# Shaping an antibody against a FabA/FabZ dehydratase

We begin with an antibody Fv whose heavy chain sits over a surface loop of its target, while its light chain reaches across to a neighboring helix and strand. The target is a beta-hydroxyacyl-(acyl-carrier-protein) dehydratase, FabA/FabZ, from Desulfovibrionaceae. Every structure and binding outcome here is computed rather than measured.

Here is the target: MDLRNHIENSATTLESRDGAYTRSFCFKPDFPGFDGHFPDNPILPGVVQVLLGELSSLIGLSAEYPNKKFTLESVTRCKFLRPVKPDETLCLKFTIKAKELKYITICSLTVNGETAASYQLIFSPKADL

And here is the starting design: VH: EVQLVQSGAEVKKPGSSVKVSCKASGGTFRRYAISWVRQAPGQGLEWMGAIYPRRGTTNYAQKFQGRVTITADESTSTAYMELSSLRSEDTAVYYCARGSLWSSAGAYWGQGTLVTVSS VL: NFMLTQPHSVSESPGKTVTISCTRSSGDLVFNGVQWYQQRPGSAPTTVIYEFINRPSGVPDRFSGSIDSSSNSASLTISGLKTEDEADYYCQSFDLSTRYFVFGGGTKLTVL

Computed backbone of the complex, before any changes:
């Protein structure tokens, strides 16, 4: 089972309320993303935290623009503010902005209301299918 | 506490091979990647490759592909690095490091093994 | 593959603050984590920062890490500089797709 499948199996359904999308995750100690990161103090890698936003943003973009497919171009304004540990409930919230030919998701990850990460993901639509 | 103990210093002739061992204690051997990193005298750190024992997966830096072999023996919690066709520029301290699959070359480092290649 | 560029050397006085940069030549740094290692002469490296900002147990809080995604770089900042901080410092990053690890060229910190 690859990492994307482990992530999707640990996630709640993406919900939309008041112009924002939300999704929660809880990773158990045996989640492969913790392997060797770090001994006796496992934390969720930053690359995995950004991947949570990417996978969830693609779901939201597909719901809002069902006739388009998207490719992630870049990540901006990225900050990691506290570690994320096993068994913590991680809440993702994002909004979508469409400007010209760019689609931007403004993402935050929180644990008990404390920001763990924030970043913006910039997507471009793919050529016609 | 986690410790990595490497085999002792070696002097080798050009064209020969060296095999350095790295015995890990503490923690679960399978849940860590073991990286090999070398440092020539007065130079920086150079990643050579890694093994992930949980899946038996190896990955080698392109510079060393074909000359390096990294193995692990779970029953003894020992990783090995063998470098073949040695040249004088392979003179270096060789480190093993126990790190993550995803990001860290090492959370813990062995003491280093000096390999000197001379005629 | 990519390169990580560090300044070759930096120096600063005790009690002051120093910042060491680590710039990735291609591909987004933010996807691939940055570790910082300290190496004193004659010793093996030790980890002072992992995943951009995290300190292992036993590392003083005067060591801090940061990321600037607009310049595709990470930084190690050492405040309240002490003579014991004189060492070589290496950044290291990871390419998730190839699983290659790359070290920066290292920065010699001199405390004058």
């Amino acid at each position: 089972m690859d990492l994307r499948n482990h992530i999707e199996n640990s996630a709640t359904t993406l919900e939309s309320r008041d112009g924002a999308y939300t999704r929660s995750f809880c990773f158990k100690p045996d989640f492969p993303g913790f392997d060797g990161h770090f001994p006796d103090n496992p934390i969720l890698p930053g690359v995995v935290q950004v991947l949570l936003g990417e996978l969830s943003s693609l779901i939201g973009l597909s719901a809002e623009y069902p006739n388009k497919k998207f490719t992630l171009e870049s990540v901006t304004r990225c900050k990691f503010l506290r570690p994320v540990k096993p068994d913590e409930t991680l809440c993702l919230k994002f909004t979508i902005k469409a400007k010209e030919l760019k689609y931007i998701t403004i993402c935050s990850l929180t644990v008990n209301g404390e920001t763990a990460a924030s970043y913006q993901l910039i997507f471009s639509p793919k050529a016609d299918l | 506490e986690v410790q990595l103990v490497q085999s002792g210093a070696e002097v080798k002739k050009p064209g020969s091979s060296v095999k350095v061992s790295c015995k890990a204690s503490g923690g679960t051997f399978r849940r860590y990647a073991i990286s090999w990193v070398r440092q020539a005298p007065g130079q920086g750190l150079e990643w050579m490759g890694a093994i992930y024992p949980r899946r038996g997966t190896t990955n080698y830096a392109q510079k060393f592909q074909g000359r390096v072999t990294i193995t692990a023996d779970e029953s003894t919690s020992t990783a090995y690095m063998e470098l073949s066709s040695l040249r004088s520029e392979d003179t270096a301290v060789y480190y093993c490091a126990r790190g993550s699959l995803w990001s860290s070359a090492g959370a813990y480092w062995g003491q280093g093994t000096l390999v000197t290649v001379s005629s | 593959n990519f390169m990580l560029t560090q300044p070759h050397s930096v120096s600063e006085s005790p009690g002051k603050t120093v910042t060491i940069s680590c710039t990735r030549s291609s591909g987004d740094l933010v996807f691939n984590g940055v570790q910082w290692y300290q190496q004193r002469p004659g010793s093996a490296p030790t980890t002072v920062i992992y995943e951009f900002i995290n300190r292992p147990s036993g590392v003083p809080d005067r060591f801090s890490g940061s990321i600037d995604s607009s310049s595709n770089s990470a930084s190690l900042t050492i405040s309240g500089l002490k003579t014991e901080d004189e060492a070589d410092y290496y950044c290291q990053s990871f390419d998730l797709s190839t699983r290659y690890f790359v070290f920066g060229g290292g920065t010699k910190l001199t405390v004058l």

Numbering runs sequentially along each chain, without an antibody scheme.

On the heavy chain, Arg31 and Arg54 form salt bridges with target Asp35, and Tyr52 hydrogen-bonds to it. Heavy Trp102 lies against target Leu3, Gly33 and Pro45. Light Glu51 hydrogen-bonds to target His37 and the backbone of Gly46, while light Val30 and Phe31 cover a hydrophobic patch around target Val75. This is our first incumbent, the best design so far, on which the next variant is built.

## Trial 1: light L96F

Light Leu96, in CDR-L3, just grazes target Val47. Carrying L96F, the binder is predicted to bind less well than the incumbent, so leucine stays. No reliable pose emerges, and we can only guess that the larger ring fits these surroundings poorly.

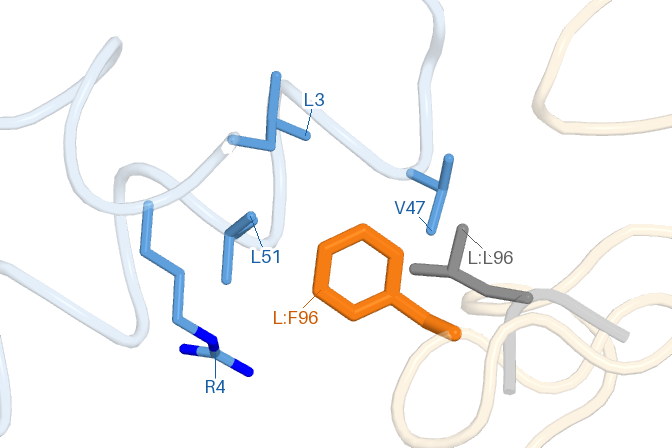
Light L96F near target Leu3, Arg4, Val47 and Leu51, with the old side chain gray, the new one orange and the target's residues blue. In every panel, a dashed line is a polar contact in that particular model; the discussion ignores those that don't recur across predictions.

## Trial 2: light F101Y

Light Phe101, also in CDR-L3, has no consistent contact with the target. One would expect the F101Y variant to bind more weakly than the incumbent, and it is dropped. Its placement is uncertain, and the contacts don't explain the cost of an added hydroxyl.

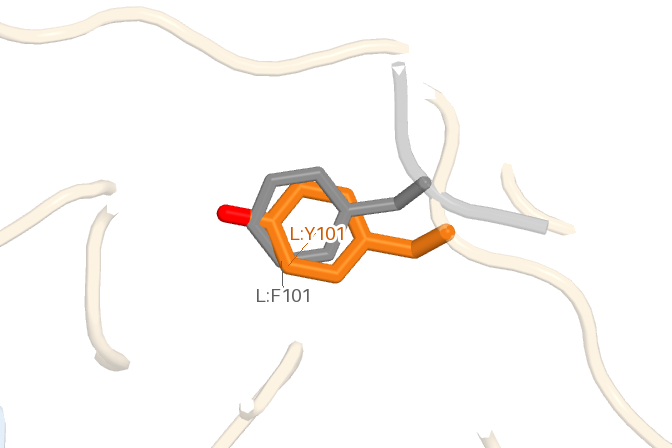
Light F101Y, with no target residue close enough to draw.

## Trial 3: heavy A33V

Heavy Ala33, in CDR-H1, likewise makes no lasting contact. When A33V is introduced, the modelled complex is weaker, and the incumbent stands. There is no trustworthy pose to inspect, but a branched side chain might act indirectly, through the neighboring loops.

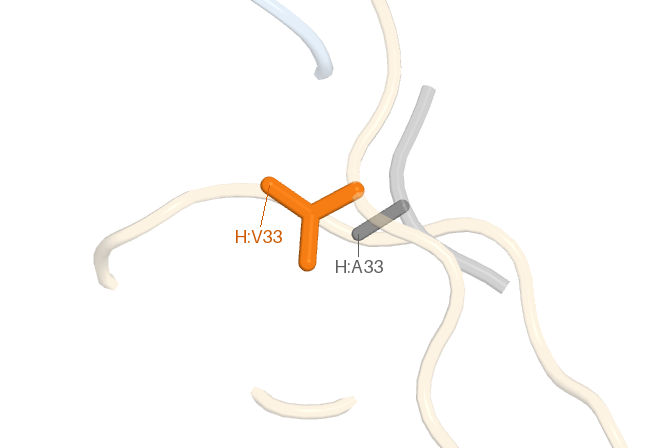
Heavy A33V, with no target residue within drawing range.

## Trial 4: heavy R55Y and S104L, light F31K and L96F

Heavy Arg55 has no regular partner on the target, and heavy Ser104 rests against target Phe38. Light Phe31 covers target Val50, Leu72 and Val75, and light Leu96 brushes target Val47. The predicted effect of these mutations together is stronger binding, and all four enter the new incumbent.

Light Lys31 now forms a salt bridge with target Glu54 while still touching Leu72, and light Phe96 meets target Leu51. Heavy Tyr55 lies against target Pro32 and hydrogen-bonds to Asp35, whereas heavy Leu104 has no stable contact. Elsewhere, heavy Arg54 gains a hydrogen bond to the backbone of target Asp30, and heavy Ser103, Ala107 and Tyr108 lose contacts.

Lysine plausibly suits the edge of a hydrophobic patch, with its stem on the leucine and its charge by the glutamate. But we cannot credit any one mutation from this trial, and L96F was unfavorable alone.

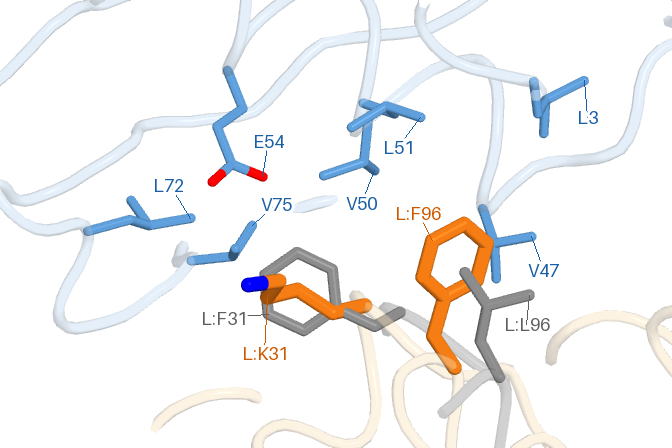
Light F31K and L96F among target Leu3, Val47, Val50, Leu51, Glu54, Leu72 and Val75.

## Trial 5: heavy G99V and G106F, light V30W and I53L

Heavy Gly99 and Gly106 skim target Gly36 and Phe38, respectively. Light Val30 sits against target Val75 and Cys78, and light Ile53 just reaches target Phe80. This set is predicted to reduce affinity sharply, and the incumbent stays.

The variant has no dependable pose. Replacing glycines and turning valine into tryptophan adds considerable bulk, so crowding is plausible, though we cannot say where.

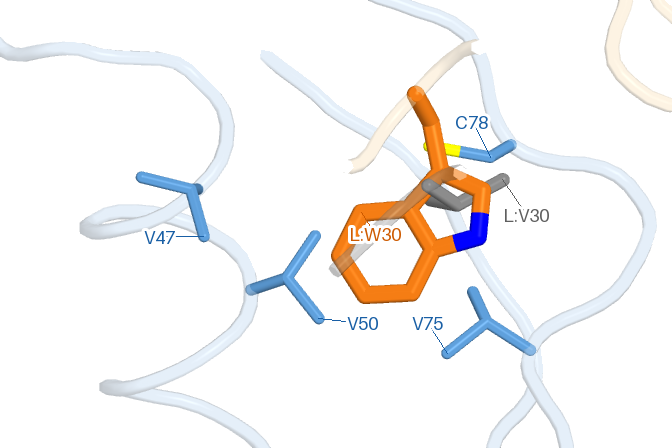
Light V30W beside target Val47, Val50, Val75 and Cys78.

## Trial 6: heavy Y55R

This mutation restores arginine in place of heavy Tyr55, which contacts target Pro32 and Asp35. Carrying Y55R, the binder is about unchanged in predicted binding, and the incumbent keeps its tyrosine.

The arginine finds a salt bridge with target Asp2. One interaction may be replacing another, and R55Y seems unlikely to explain trial 4 by itself.

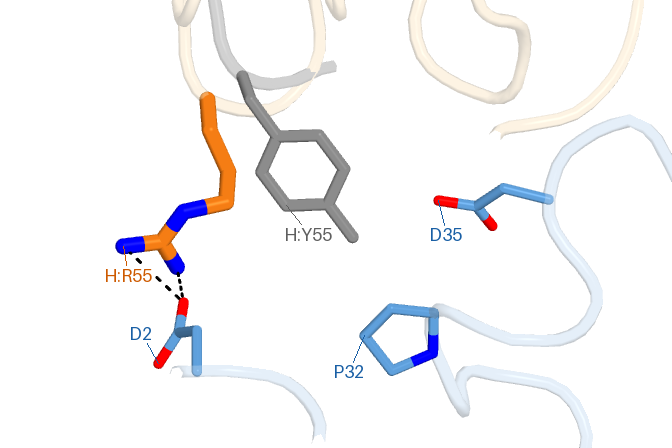
Heavy Y55R with target Asp2, Pro32 and Asp35.

## Trial 7: heavy S103Y, light V34A, I53N and F96L

Heavy Ser103 and light Val34 have no persistent target contact. Light Ile53 grazes target Phe80, and light Phe96 leans on target Leu51. One would expect this variant to bind about as tightly as the incumbent, so it is not carried forward.

Heavy Tyr103 now rests on target Pro45 and Val47, while none of the new light residues engages the target. Packing gained on one chain may offset packing lost on the other.

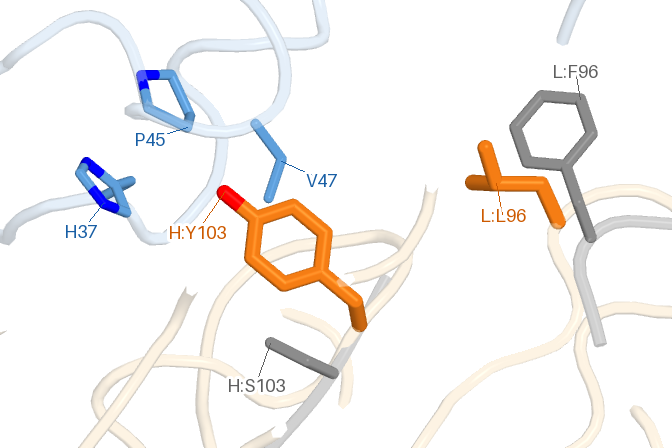
Heavy S103Y and light F96L near target His37, Pro45 and Val47, with the old binder laid onto the new pose.

## Trial 8: light K31A

Light Lys31 pairs with target Glu54 and lies along Leu72. When K31A is introduced, the predicted complex is weaker, so lysine stays.

No clear pose results, but alanine has neither the charge nor the reach for those interactions. This single mutation suggests that the lysine side chain contributes, although it doesn't separate salt bridge from packing.

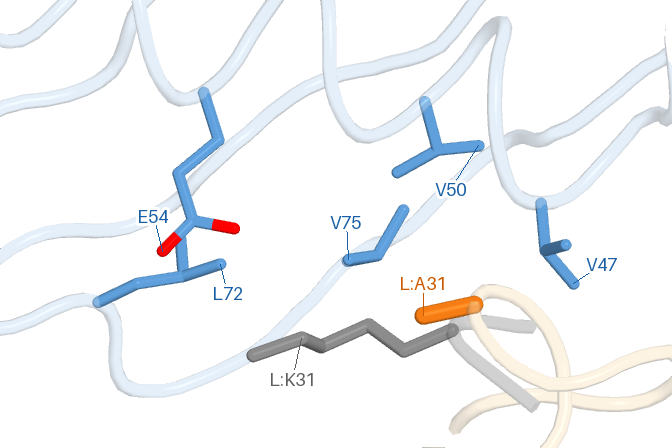
Light K31A laid onto the earlier design's pose, with target Val47, Val50, Glu54, Leu72 and Val75.

## Trial 9: light R99Y

Light Arg99, in CDR-L3, has no settled contact with the target. The predicted effect of R99Y is much stronger binding, and this variant becomes the incumbent.

The tyrosine itself only brushes target Met1. Elsewhere, heavy Tyr52 gains packing against target Met1, heavy Tyr108 returns to target Pro39, and light Ser69 hydrogen-bonds to the backbone of target Val75. Heavy Ser100 loses target His37. Such a faint direct contact hardly explains the gain, so the mutation may help the whole Fv seat itself.

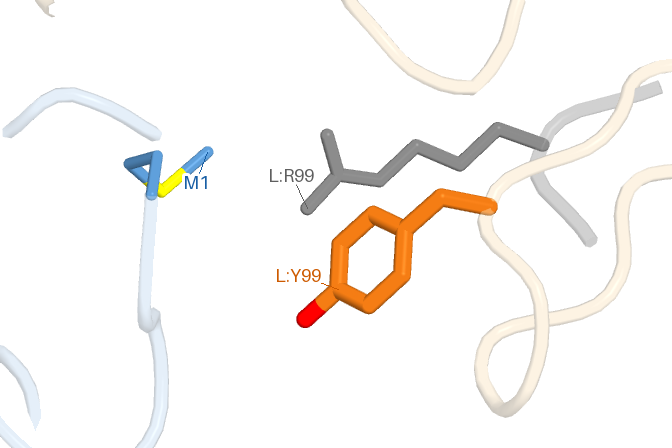
Light R99Y beside target Met1.

## Trial 10: heavy R30N and L104S, light F96L and Y100T

Heavy Arg30 skims target Asp35, and light Phe96 now sits against target Val47. Heavy Leu104 and light Tyr100 make no sustained contact. The combination is predicted to reduce affinity greatly, leaving the incumbent in place.

We get no reliable pose. Losing aromatic side chains could unsettle CDR-L3, but the heavy mutations could also be responsible, and F96L was tolerated in different company in trial 7.

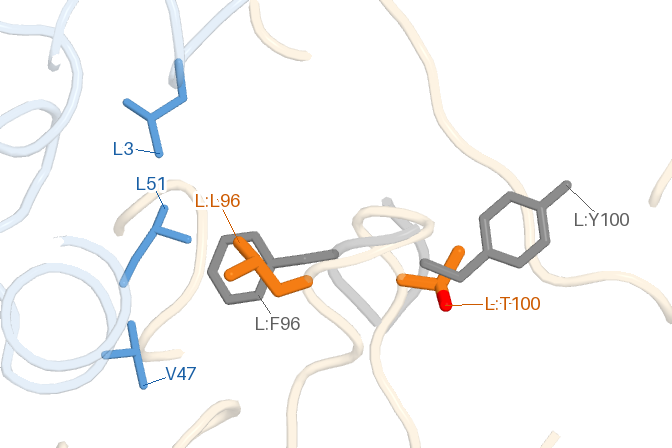
Light F96L and Y100T with target Leu3, Val47 and Leu51.

## Trial 11: heavy R31K and S100Q, light E51N and F96E

Heavy Arg31 forms a salt bridge with target Asp35, touches Asp30, and hydrogen-bonds to the backbone at Pro29 and Gly36. Heavy Ser100 also meets target Gly36. Light Glu51 engages target His37, Pro45 and Gly46, and light Phe96 covers target Val47. Carrying these mutations, the binder is severely impaired in predicted binding, and none is kept.

Without a credible pose, we have several suspects. Lysine lacks arginine's spread of hydrogen-bond donors, asparagine is shorter than glutamate, and F96E puts charge beside a hydrophobic residue.

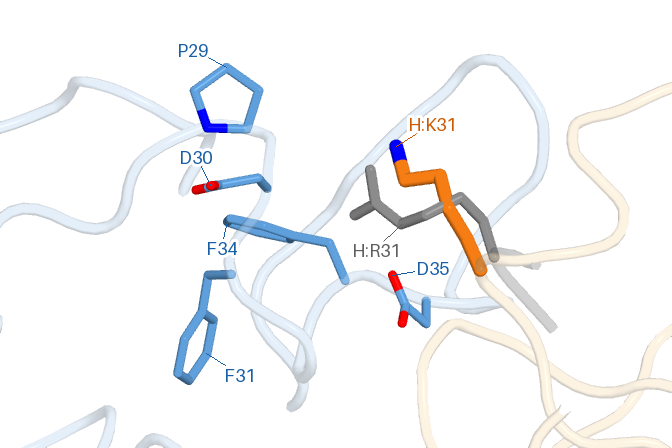
Heavy R31K laid onto the earlier design's pose, with target Pro29, Asp30, Phe31, Phe34 and Asp35.

## Trial 12: heavy Y52R

Heavy Tyr52 rests against target Met1 and Asp35 and hydrogen-bonds to the aspartate. One would expect the Y52R variant to bind more weakly than the incumbent, so tyrosine remains.

The arginine makes no lasting contact, although heavy Ser100 regains target His37. A nearby acid doesn't guarantee a salt bridge: this site seems to prefer the shape of a ring tipped with a hydroxyl.

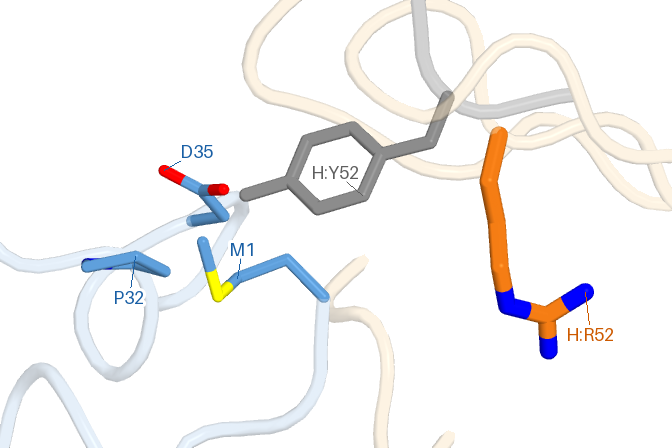
Heavy Y52R near target Met1, Pro32 and Asp35.

## Trial 13: heavy Y52H and R54W, light V30T and Y50W

Heavy Tyr52 contacts target Met1 and Asp35. Heavy Arg54 pairs with that aspartate, touches target Pro32 and hydrogen-bonds to the Asp30 backbone. Light Val30 covers target Val75 and Cys78, and light Tyr50, in the framework, meets target Phe38. When these mutations are introduced, the modelled complex is far weaker, and the incumbent holds.

The pose is unresolved. Removing a salt bridge or adding polarity at a hydrophobic patch could each hurt, but no mutation is isolated here.

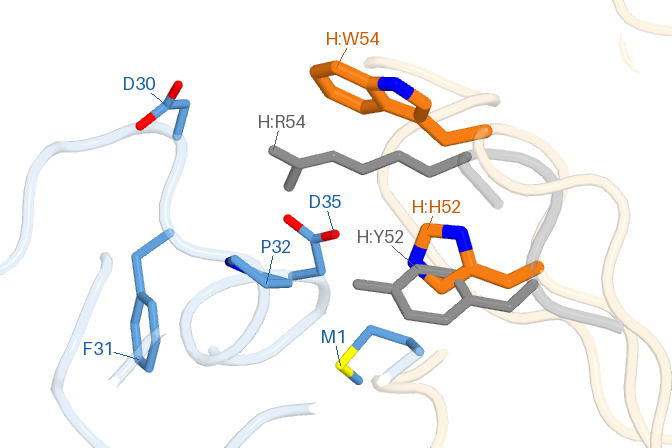
Heavy R54W and Y52H laid onto the earlier design's pose, with target Met1, Asp30, Phe31, Pro32 and Asp35.

## Trial 14: heavy A33V

Heavy Ala33 still has no regular contact with the target. The computed effect of A33V on this incumbent is stronger binding, and the valine is carried forward.

It makes no stable contact either, while heavy Arg54 loses target Pro32 and heavy Tyr108 loses target Pro39. The contacts don't explain the gain. Recall that this mutation was unfavorable in trial 3; perhaps the intervening changes let the loops accommodate it.

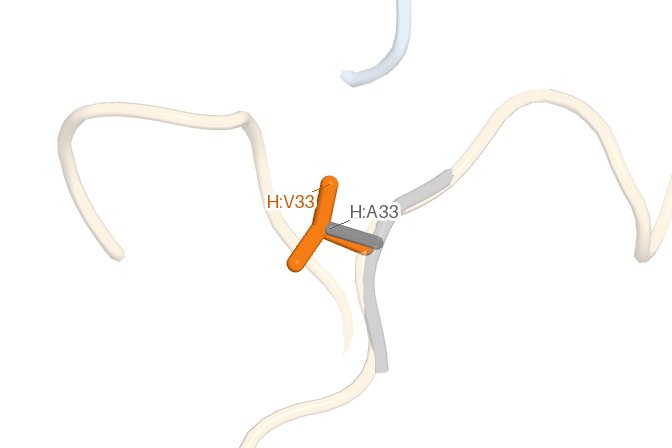
Heavy A33V, with no target residue near enough to show.

## Trial 15: heavy G99E

Heavy Gly99, in CDR-H3, lightly touches target Asp35 and Gly36. G99E is predicted to reduce affinity steeply, so the incumbent keeps glycine.

The glutamate only grazes those same residues. Heavy Arg31 gains contacts with target Asp30 and the Phe31 backbone, and light Lys31 with target Leu72, while light Asp28 loses its packing against target Val75. Repulsion from target Asp35 is a plausible cause, as is strain from replacing glycine, which would also fit trial 5.

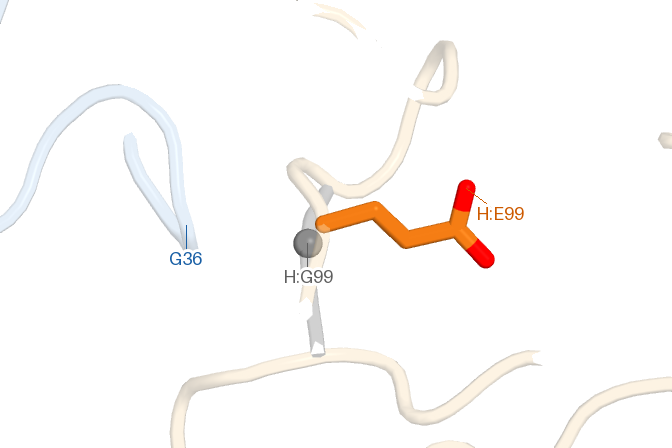
Heavy G99E beside target Gly36.

## Trial 16: heavy G106W

Heavy Gly106 just reaches target Phe38. Carrying G106W, the binder is greatly impaired in predicted binding, and the mutation is discarded.

No convincing pose emerges. The loop may lack room for a ring or need glycine's flexibility, and either reading agrees with trial 5, which included G106F.

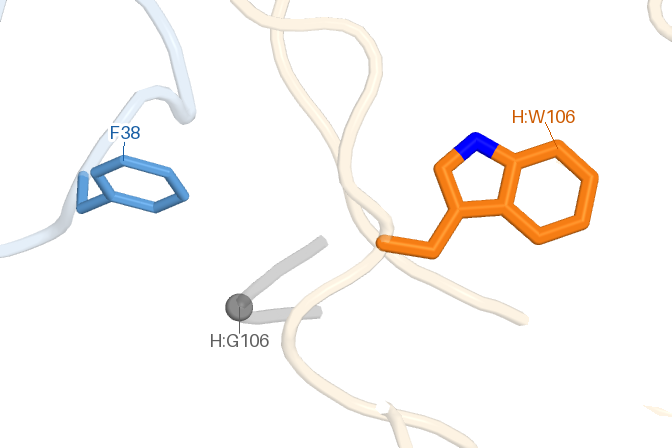
Heavy G106W laid onto the earlier design's pose, with target Phe38.

## The final design

The overall best is the incumbent from trial 14: VH: EVQLVQSGAEVKKPGSSVKVSCKASGGTFRRYVISWVRQAPGQGLEWMGAIYPRYGTTNYAQKFQGRVTITADESTSTAYMELSSLRSEDTAVYYCARGSLWSLAGAYWGQGTLVTVSS VL: NFMLTQPHSVSESPGKTVTISCTRSSGDLVKNGVQWYQQRPGSAPTTVIYEFINRPSGVPDRFSGSIDSSSNSASLTISGLKTEDEADYYCQSFDFSTYYFVFGGGTKLTVL

It carries heavy A33V, R55Y and S104L with light F31K, L96F and R99Y. Its interface is modelled with confidence, and it is predicted to bind far better than the starting design.

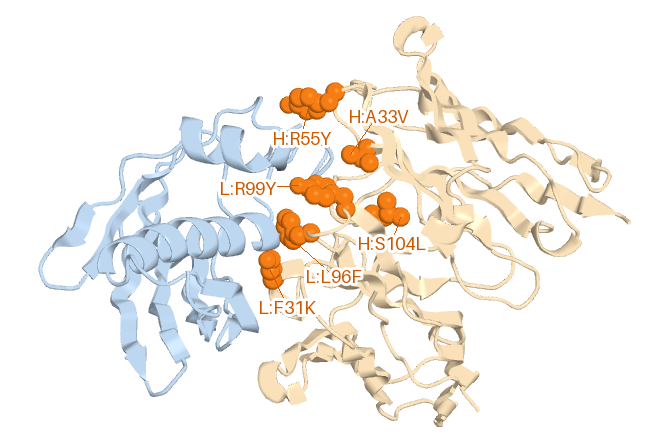
The whole final complex, with the target pale blue, the binder pale orange and the side chains that differ from the start as orange spheres.

## What this target wants

The predictions favor surrounding target Asp35 with positive charge and hydrogen-bond donors: heavy Arg31 and Arg54, with tyrosine rather than arginine at heavy position 52. Heavy position 55 accepted either when tested. They also favor light Lys31 opposite target Glu54.

The favored design covers hydrophobic surface with rings and aliphatic side chains. Heavy Trp102 lies against target Leu3, Pro45, Val47 and Val48, light Val30 against target Val75 and Cys78, and light Tyr50 against target Phe38. Light Glu51 supplies hydrogen bonds at target His37 and Gly46. None of these was mutated alone, so their importance is inferred largely from the modelled contacts.

Beyond the main contacts, the predictions strongly favor tyrosine over arginine at light position 99. Heavy Val33, like light Phe96 beside target Val47, appears to depend on the rest of the design. Finally, the predictions favor keeping heavy Gly99 and Gly106, avoiding an acid at the first and a bulky ring at the second.